# Tuning a nanobody against a bacterial hydroxylase

The starting design is a 125-residue nanobody that sits across a loop and neighbouring helices of bacterial 3-demethoxyubiquinol 3-hydroxylase. All structures and binding changes here are computed, not measured.

Target: MRQYSFFDRLCLVADSALKTTRGIYDAKPRPNPAHDIDESKMSDQDKTHAASLMRINHTGEVCAQALYQGQALTAKLPNIRDKMEQAAQEEVDHLAWCSERIHELGSHESLLNPLWYASSFTIGALAGIAGDKWSLGFVAETEHQVCRHLDDHLQKLPIQDSKSRVILQQMREEELKHATVALEHGAAELPKPIKGVMSLMSKVMTSSVYYV

Starting nanobody: EVQLVESGGGLVEAGGSLRLSCVASGLTSSNIVMAWFRQVPGQEREFVSHIFWKSGSPYYADSVKGRFTISRDNAKNAMYLQMNELKPDDTAVYYCAAGDILRVRLQEPDTYEFWGQGTQVTVSS

A model of the two together, with the target as the first chain:
């Protein structure tokens, strides 16, 4: 039972990794809220900048999904395992919305996504081995950092890019709720040095993904 | 002139269901978000759910996620809130609201321009 269940989870993780890194989604995303907004004129420079910001947000969701899947693989309690898998599924809409917008702006998802997926999955699996309180703590800190860069990007988007803005606004509201839920379920507060390392890794990711 | 009219409120036992309707007239903008808010006397209005009018993209407060379903019918100019597994804590006056996506803060009632008169929902234990 336990070995068969673990092996089944590995197969599901491999499938999810391929779908996430290849931009293939199961048919369940909510409609993209950007469809409610007409496209505005932008210079090529503004389009490139907006696409780069949306690419960072897309890769951030790739990392979050990978983190949740890694934690789900190694989580000690079944209900924590289920919560991590559910969180990963809830991010599919954000992946789809960002990917669609990147393509509308004439660009592509990050070529580094497989690297960041593998790294984030590994960190998630190690966090799950460390304990469910620490897994929830990583979730809470990850979602806070996501919210911080979403706030930054909302200010840095070209003022004309209302389509991207509505996507990021909706994502921010949803990500803030994820952090709140994790804290309510007993997330441990991560030590400041670990938060610092996570922040540095985030800066490395955003600096590289902006261009590739 | 934009008018929003709610209906479907009433008294129901805990665990029961109700379906609220909001019929809109005079909506001419293409950038419309519609929302449900609720208010218990003496408290501020609480966000329940919103839906982007054109795309139909929904969002829910955590307190109702999984129990409530928002939808809209563009042909009837109507928004609906299907409320399942109702709890006594869901007792409130439910308001339909509409606003411009680019001007509202989606969960902030004070930023919505148009409001209905409200419909009472009472969930008994």
């Amino acid at each position: 039972m336990r070995q068969y269940s673990f092996f089944d989870r590995l197969c599901l993780v491999a499938d999810s990794a391929l779908k996430t890194t290849r931009g293939i989604y199961d048919a369940k995303p909510r409609p993209n809220p950007a469809h409610d907004i007409d496209e505005s004129k932008m210079s090529d420079q503004d389009k490139t900048h907006a696409a780069s910001l949306m690419r960072i947000n897309h890769t951030g969701e790739v990392c979050a999904q990978a983190l949740y899947q890694g934690q789900a693989l190694t989580a000690k309690l079944p209900n924590i395992r289920d919560k991590m898998e559910q969180a990963a599924q809830e991010e599919v809409d954000h992946l789809a919305w960002c990917s669609e917008r990147i393509h509308e702006l004439g660009s592509h998802e990050s070529l580094l996504n497989p690297l960041w997926y593998a790294s984030s999955f590994t960190i998630g699996a190690l966090a799950g081995i460390a304990g469910d309180k620490w897994s929830l703590g990583f979730v809470a800190e990850t979602e806070h950092q996501v919210c911080r860069h979403l706030d930054d990007h909302l200010q840095k988007l070209p003022i004309q890019d209302s389509k991207s803005r509505v996507i990021l606004q909706q994502m921010r509201e949803e990500e803030l709720k994820h952090a709140t839920v994790a804290l309510e379920h007993g997330a441990a507060e991560l030590p400041k040095p670990i938060k610092g390392v996570m922040s540095l890794m985030s800066k490395v990711m955003t600096s590289s993904v902006y261009y590739v | 002139e934009v008018q929003l009219v709610e209906s479907g409120g009433g008294l129901v036992e805990a665990g029961g269901s109700l379906r609220l309707s909001c019929v809109a007239s005079g909506l001419t903008s293409s950038n419309i978000v519609m929302a449900w808010f609720r208010q218990v006397p003496g408290q501020e209005r609480e966000f329940v759910s919103h839906i982007f009018w054109k795309s139909g993209s929904p969002y829910y407060a955590d307190s109702v996620k999984g129990r409530f379903t928002i939808s809209r019918d563009n042909a009837k100019n109507a928004m609906y809130l299907q409320m399942n597994e109702l709890k006594p804590d869901d007792t409130a006056v439910y308001y339909c609201a509409a606003g411009d996506i680019l001007r509202v803060r989606l969960q902030e009632p004070d930023t919505y321009e148009f409001w209905g008169q409200g419909t009472q929902v009472t969930v008994s234990s």

Numbering is sequential along each chain, not by an antibody scheme. The binder's CDR2 loop follows the target from R30 to D36 and also reaches V166, Q170 and E174. CDR3 spans the same two regions, while CDR1 rests against target I37. Each candidate makes one substitution in the parent sequence, the best design so far.

## 1. H50N

Binder H50, in CDR2, hydrogen-bonds to target Q170. What does H50N do to binding?

Prediction: Binding becomes much weaker, with no reliable pose. Asparagine may be too short to reach Q170.

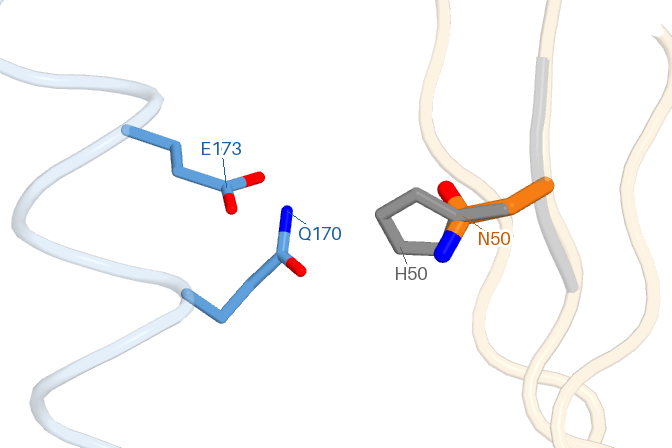
H50N overlaid on the parent's pose near target Q170 and E173, with the old side chain gray, the new one orange and target residues blue. Dashes in these pictures mark polar contacts in a single prediction; a bond that most other predictions lack is treated as absent in the text.

## 2. S57R

In CDR2, S57 lies against target P31 and hydrogen-bonds to its backbone. Is S57R better, worse or a tie?

Prediction: Far worse. The binder cannot be placed confidently, perhaps because arginine is too bulky so near the target's backbone.

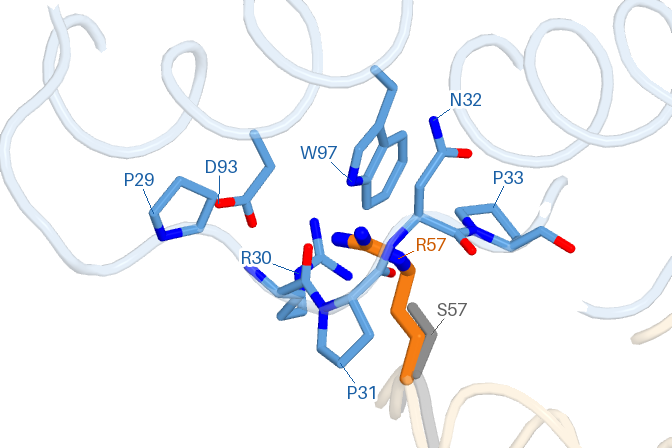
S57R overlaid on the parent's pose near target P31, P33 and W97.

## 3. N31R

CDR1's N31 rests against target I37. Does N31R improve, impair or maintain binding?

Prediction: It likely impairs binding, and the pose is uncertain. A long, charged side chain may be a poor partner for isoleucine.

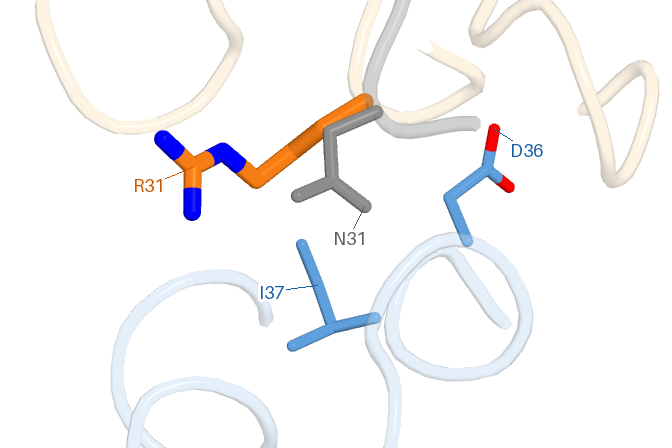
N31R beside target D36 and I37.

## 4. S55Q

S55 in CDR2 hydrogen-bonds to target D36 through both backbone and side chain. Would S55Q compromise the binder's hold?

Prediction: Yes, severely, and no dependable pose emerges. Glutamine probably extends too far to reproduce serine's paired bonds.

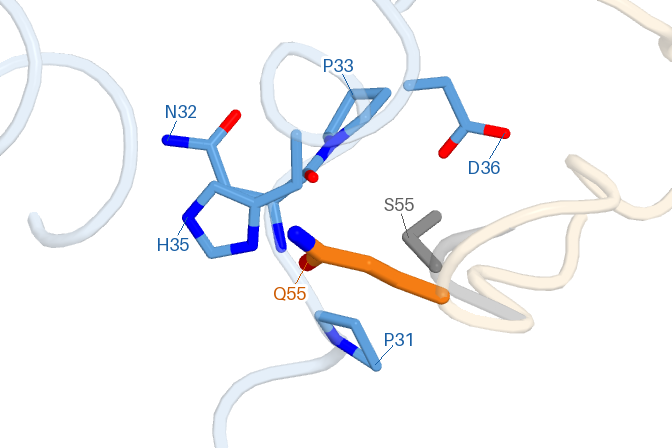
S55Q overlaid on the parent's pose near target H35 and D36.

## 5. P58T

CDR2's P58 leans on target R30 and forms a backbone hydrogen bond with it. Would P58T outcompete the parent sequence?

Prediction: No, it would plausibly lose by a wide margin. Its placement is unresolved, but threonine may offer R30 a poorer surface than proline's ring does.

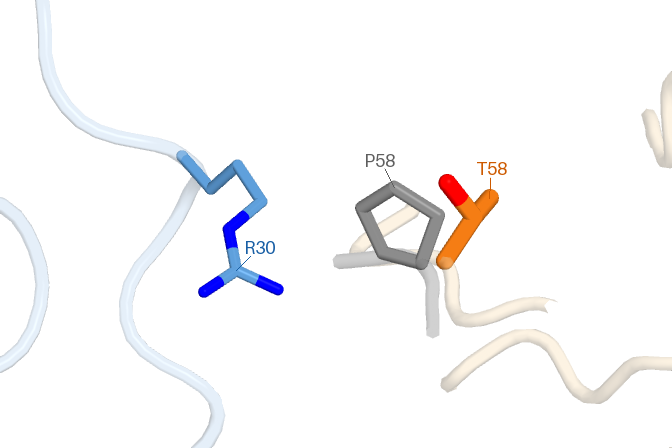
P58T beside target R30.

## 6. P58W

The parent sequence still has P58 against target R30. Does P58W bind more tightly or more loosely?

Prediction: More tightly, and it becomes the parent sequence. W58 keeps both the backbone bond and the packing with R30. Elsewhere, binder S57 gains contact with target P33, while binder Q107 loses its packing against target E173. The broad indole ring may suit arginine through a cation–π interaction.

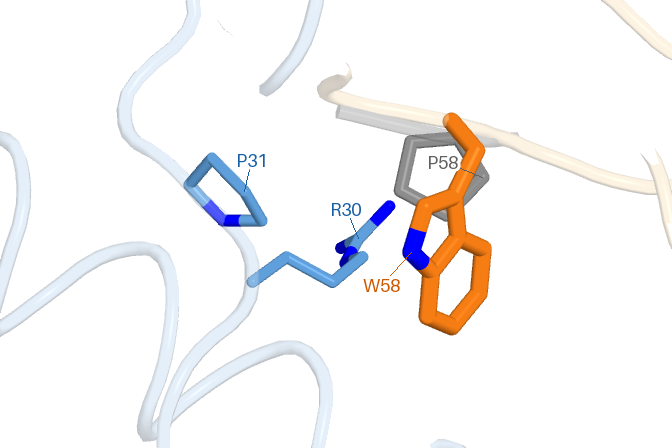
P58W beside target R30 and P31.

## 7. G56V

G56 in CDR2 only grazes target P31 and D36. What consequence does G56V have?

Prediction: Binding becomes much weaker, with no trustworthy pose. Such faint contacts do not explain the loss; the loop may need glycine's small size or backbone freedom.

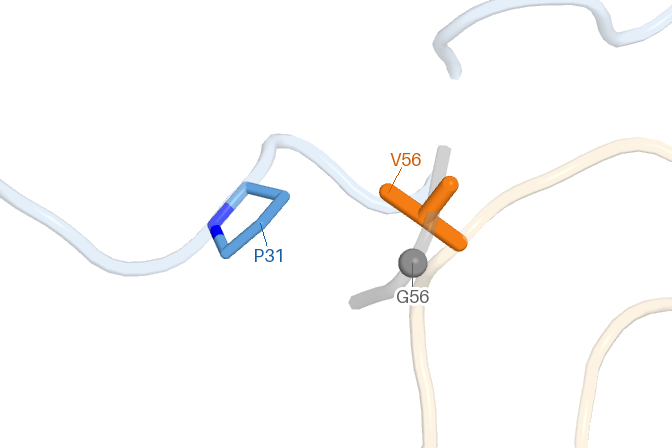
G56V beside target P31.

## 8. Q107M

CDR3's Q107 now only brushes target E173. Does Q107M rate as better, worse or a tie?

Prediction: Better, so Q107M joins P58W in the parent sequence. M107 settles against E173, although binder I101 loses contact with target I37. Flexible, nonpolar methionine may fit along the carbon portion of the glutamate side chain.

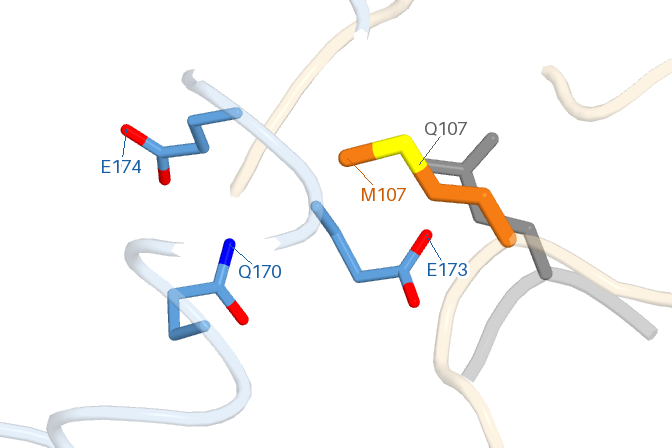
Q107M near target Q170, E173 and E174.

## 9. W58P

Binder W58 lies against target R30. Does restoring proline with W58P improve, impair or maintain binding?

Prediction: It likely impairs binding greatly. P58 keeps the backbone bond and packing with R30, and binder I101 regains target I37, so the contacts do not explain the drop. The result is consistent with R30 preferring a large aromatic face.

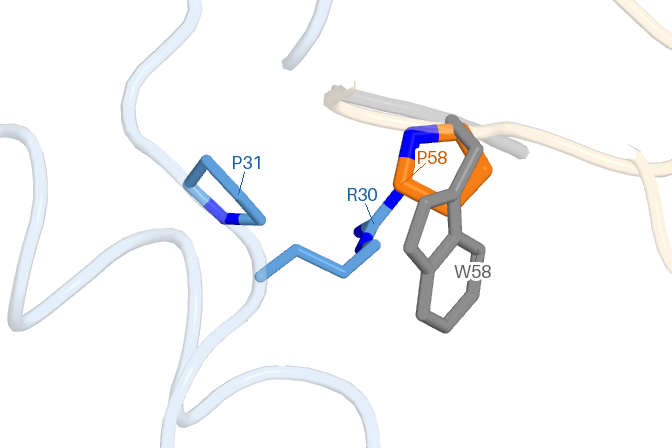
W58P beside target R30 and P31.

## 10. I101D

I101 in CDR3 nestles against target D36 and V166. Would I101D compromise the hold?

Prediction: Yes, badly, leaving no convincing pose. Aspartate probably repels D36 and sacrifices hydrophobic contact with V166.

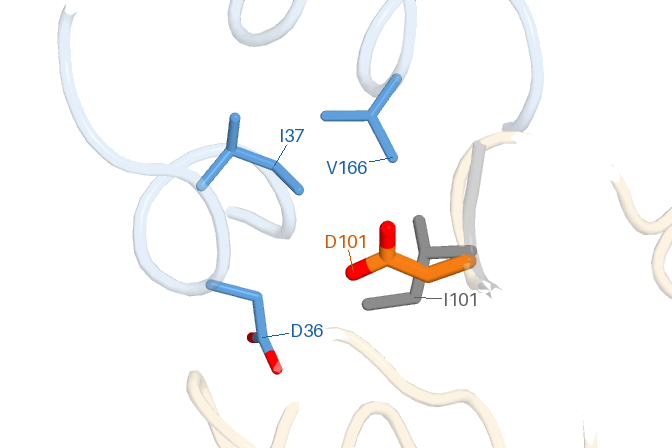
I101D overlaid on the parent's pose near target D36, I37 and V166.

## 11. I32R

CDR1's I32 makes only glancing contact with target D36. Would I32R outcompete the parent sequence?

Prediction: Plausibly not; they look evenly matched, and I32 stays. R32 likewise just skims D36. Binder F52, W58 and I101 gain contacts with target Q170, P31 and I37, respectively, without net benefit. Position 32 seems peripheral.

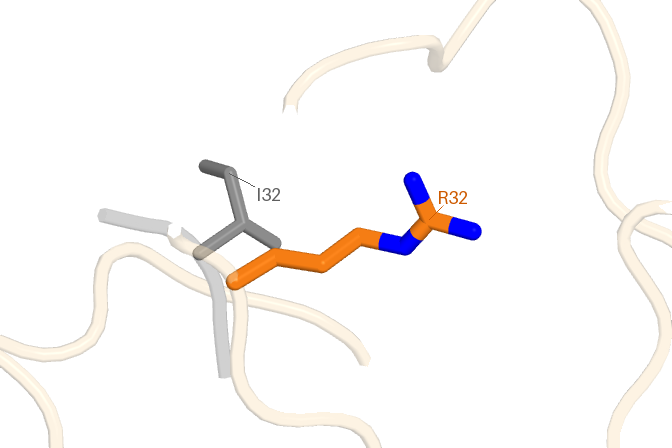
I32R, with no target residue close enough to draw.

## 12. Y59V

Y59 in CDR2 rests on target E174. Does Y59V bind more tightly or more loosely?

Prediction: Much more loosely. V59 scarcely reaches target R30, Q170 and E174, though binder W58 and I101 pick up target P31 and I37, respectively. Valine is probably too short to fill tyrosine's space.

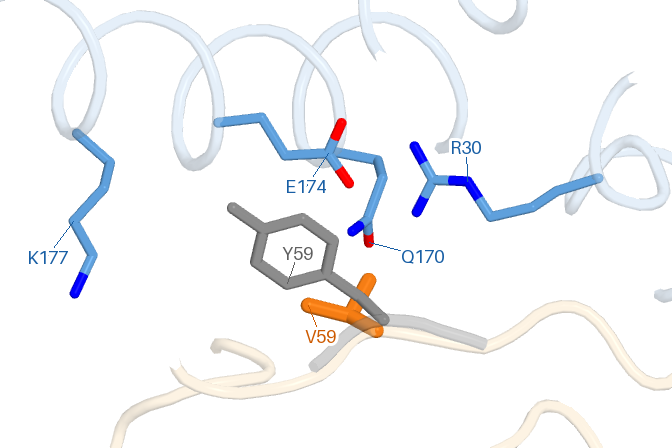
Y59V near target R30, Q170 and E174.

## 13. Y59N

The parent sequence retains Y59 against target E174. How does Y59N affect binding?

Prediction: Binding becomes weaker. N59 forms a hydrogen bond with E174, which may soften the loss compared with valine but apparently cannot replace the aromatic ring's packing.

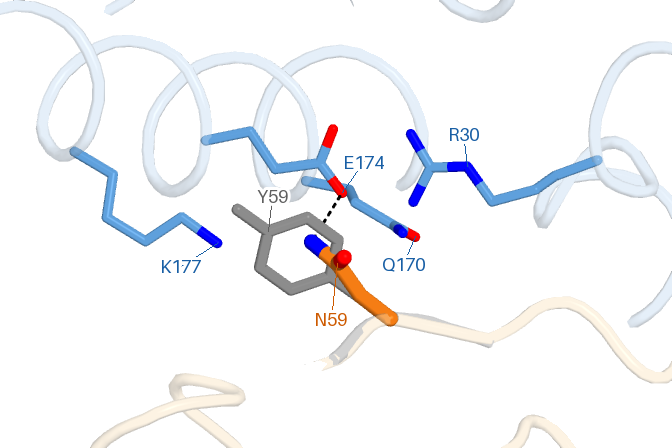
Y59N near target Q170, E174 and K177.

## 14. W58R

Binder W58 meets target R30 through packing and a backbone bond. Is W58R better, worse or a tie?

Prediction: Far worse, and the pose is unreliable. The substitution removes the aromatic face and probably brings two positive charges together.

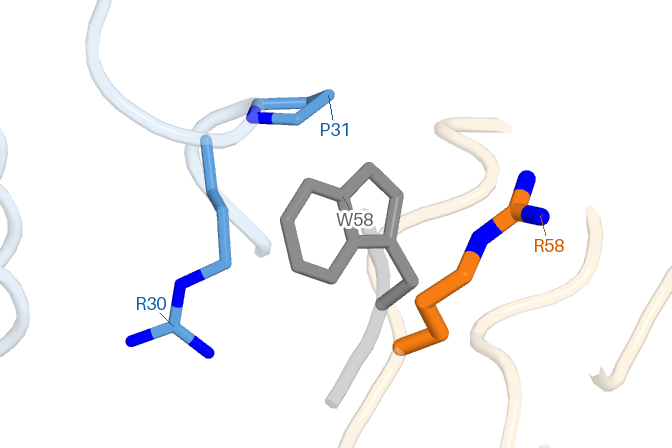
W58R beside target R30 and P31.

## 15. S55Y

Binder S55 still hydrogen-bonds to target D36. Should we expect S55Y to improve, impair or maintain binding?

Prediction: It likely impairs binding sharply, with no clear placement. Tyrosine keeps a hydroxyl but, like glutamine, is probably too large for this spot.

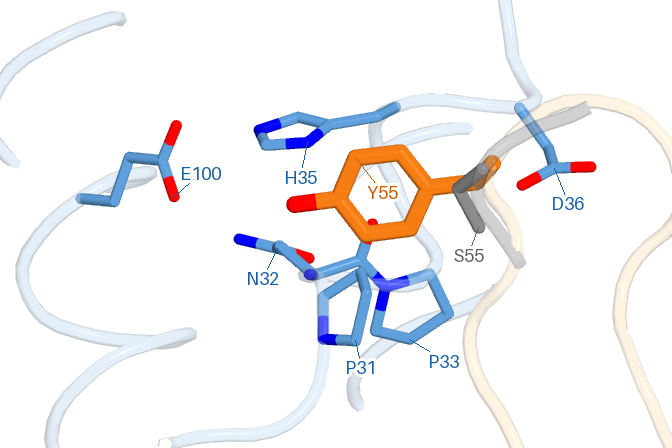
S55Y overlaid on the parent's pose near target P33, H35 and D36.

## 16. S57D

Binder S57 touches target P31 and P33 and hydrogen-bonds to the P31 backbone. Would S57D compromise the hold?

Prediction: Yes, greatly, and no credible pose results. Charged aspartate cannot donate a hydrogen bond to the proline's carbonyl. Together with S57R, this suggests a need for a small, neutral donor.

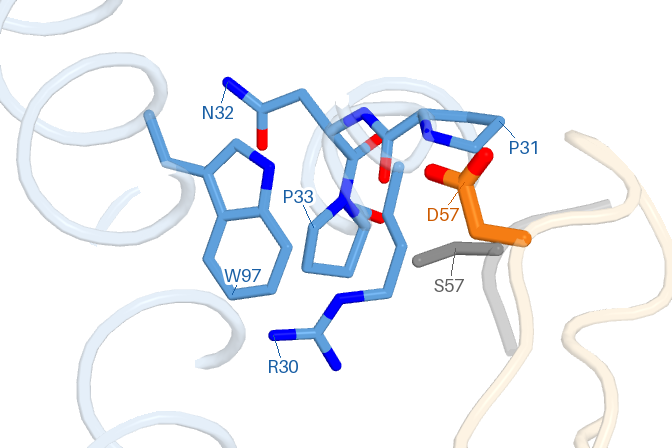
S57D overlaid on the parent's pose near target P31, P33 and W97.

## What this target wants

The best design is P58W+Q107M. It is predicted to bind far better than the start, with moderate confidence in the modelled interface.

Final nanobody: EVQLVESGGGLVEAGGSLRLSCVASGLTSSNIVMAWFRQVPGQEREFVSHIFWKSGSWYYADSVKGRFTISRDNAKNAMYLQMNELKPDDTAVYYCAAGDILRVRLMEPDTYEFWGQGTQVTVSS

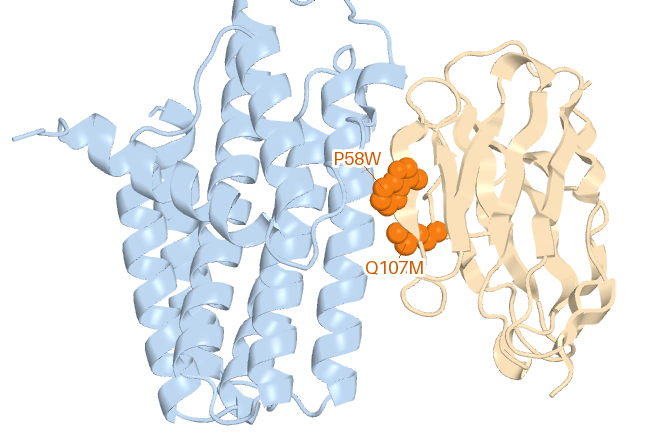
The final complex, with the target pale blue, the binder pale orange and the P58W+Q107M side chains as orange spheres.

CDR2 carries much of the modelled interface. The backbones of binder W53, K54 and S55 hydrogen-bond to target D36, and the predictions favor small residues alongside: serine at 55 and 57, glycine at 56. They also favor binder H50 for bonding to target Q170, and aromatic side chains further along, with W58 against target R30 and Y59 against target E174.

In CDR3, the predictions favor nonpolar side chains: I101 against target D36 and V166, and M107 against target E173. In CDR1, they prefer asparagine to arginine at 31, while 32 tolerates arginine. Binder F52, D62, L102 and L106 also touch the target, and framework K65 forms a salt bridge with target E90, but these positions remain untested.

The predictions argue against adding bulk at binder positions 55–57, giving up the aromatic rings at 58 and 59, or placing like charges beside target R30 and D36.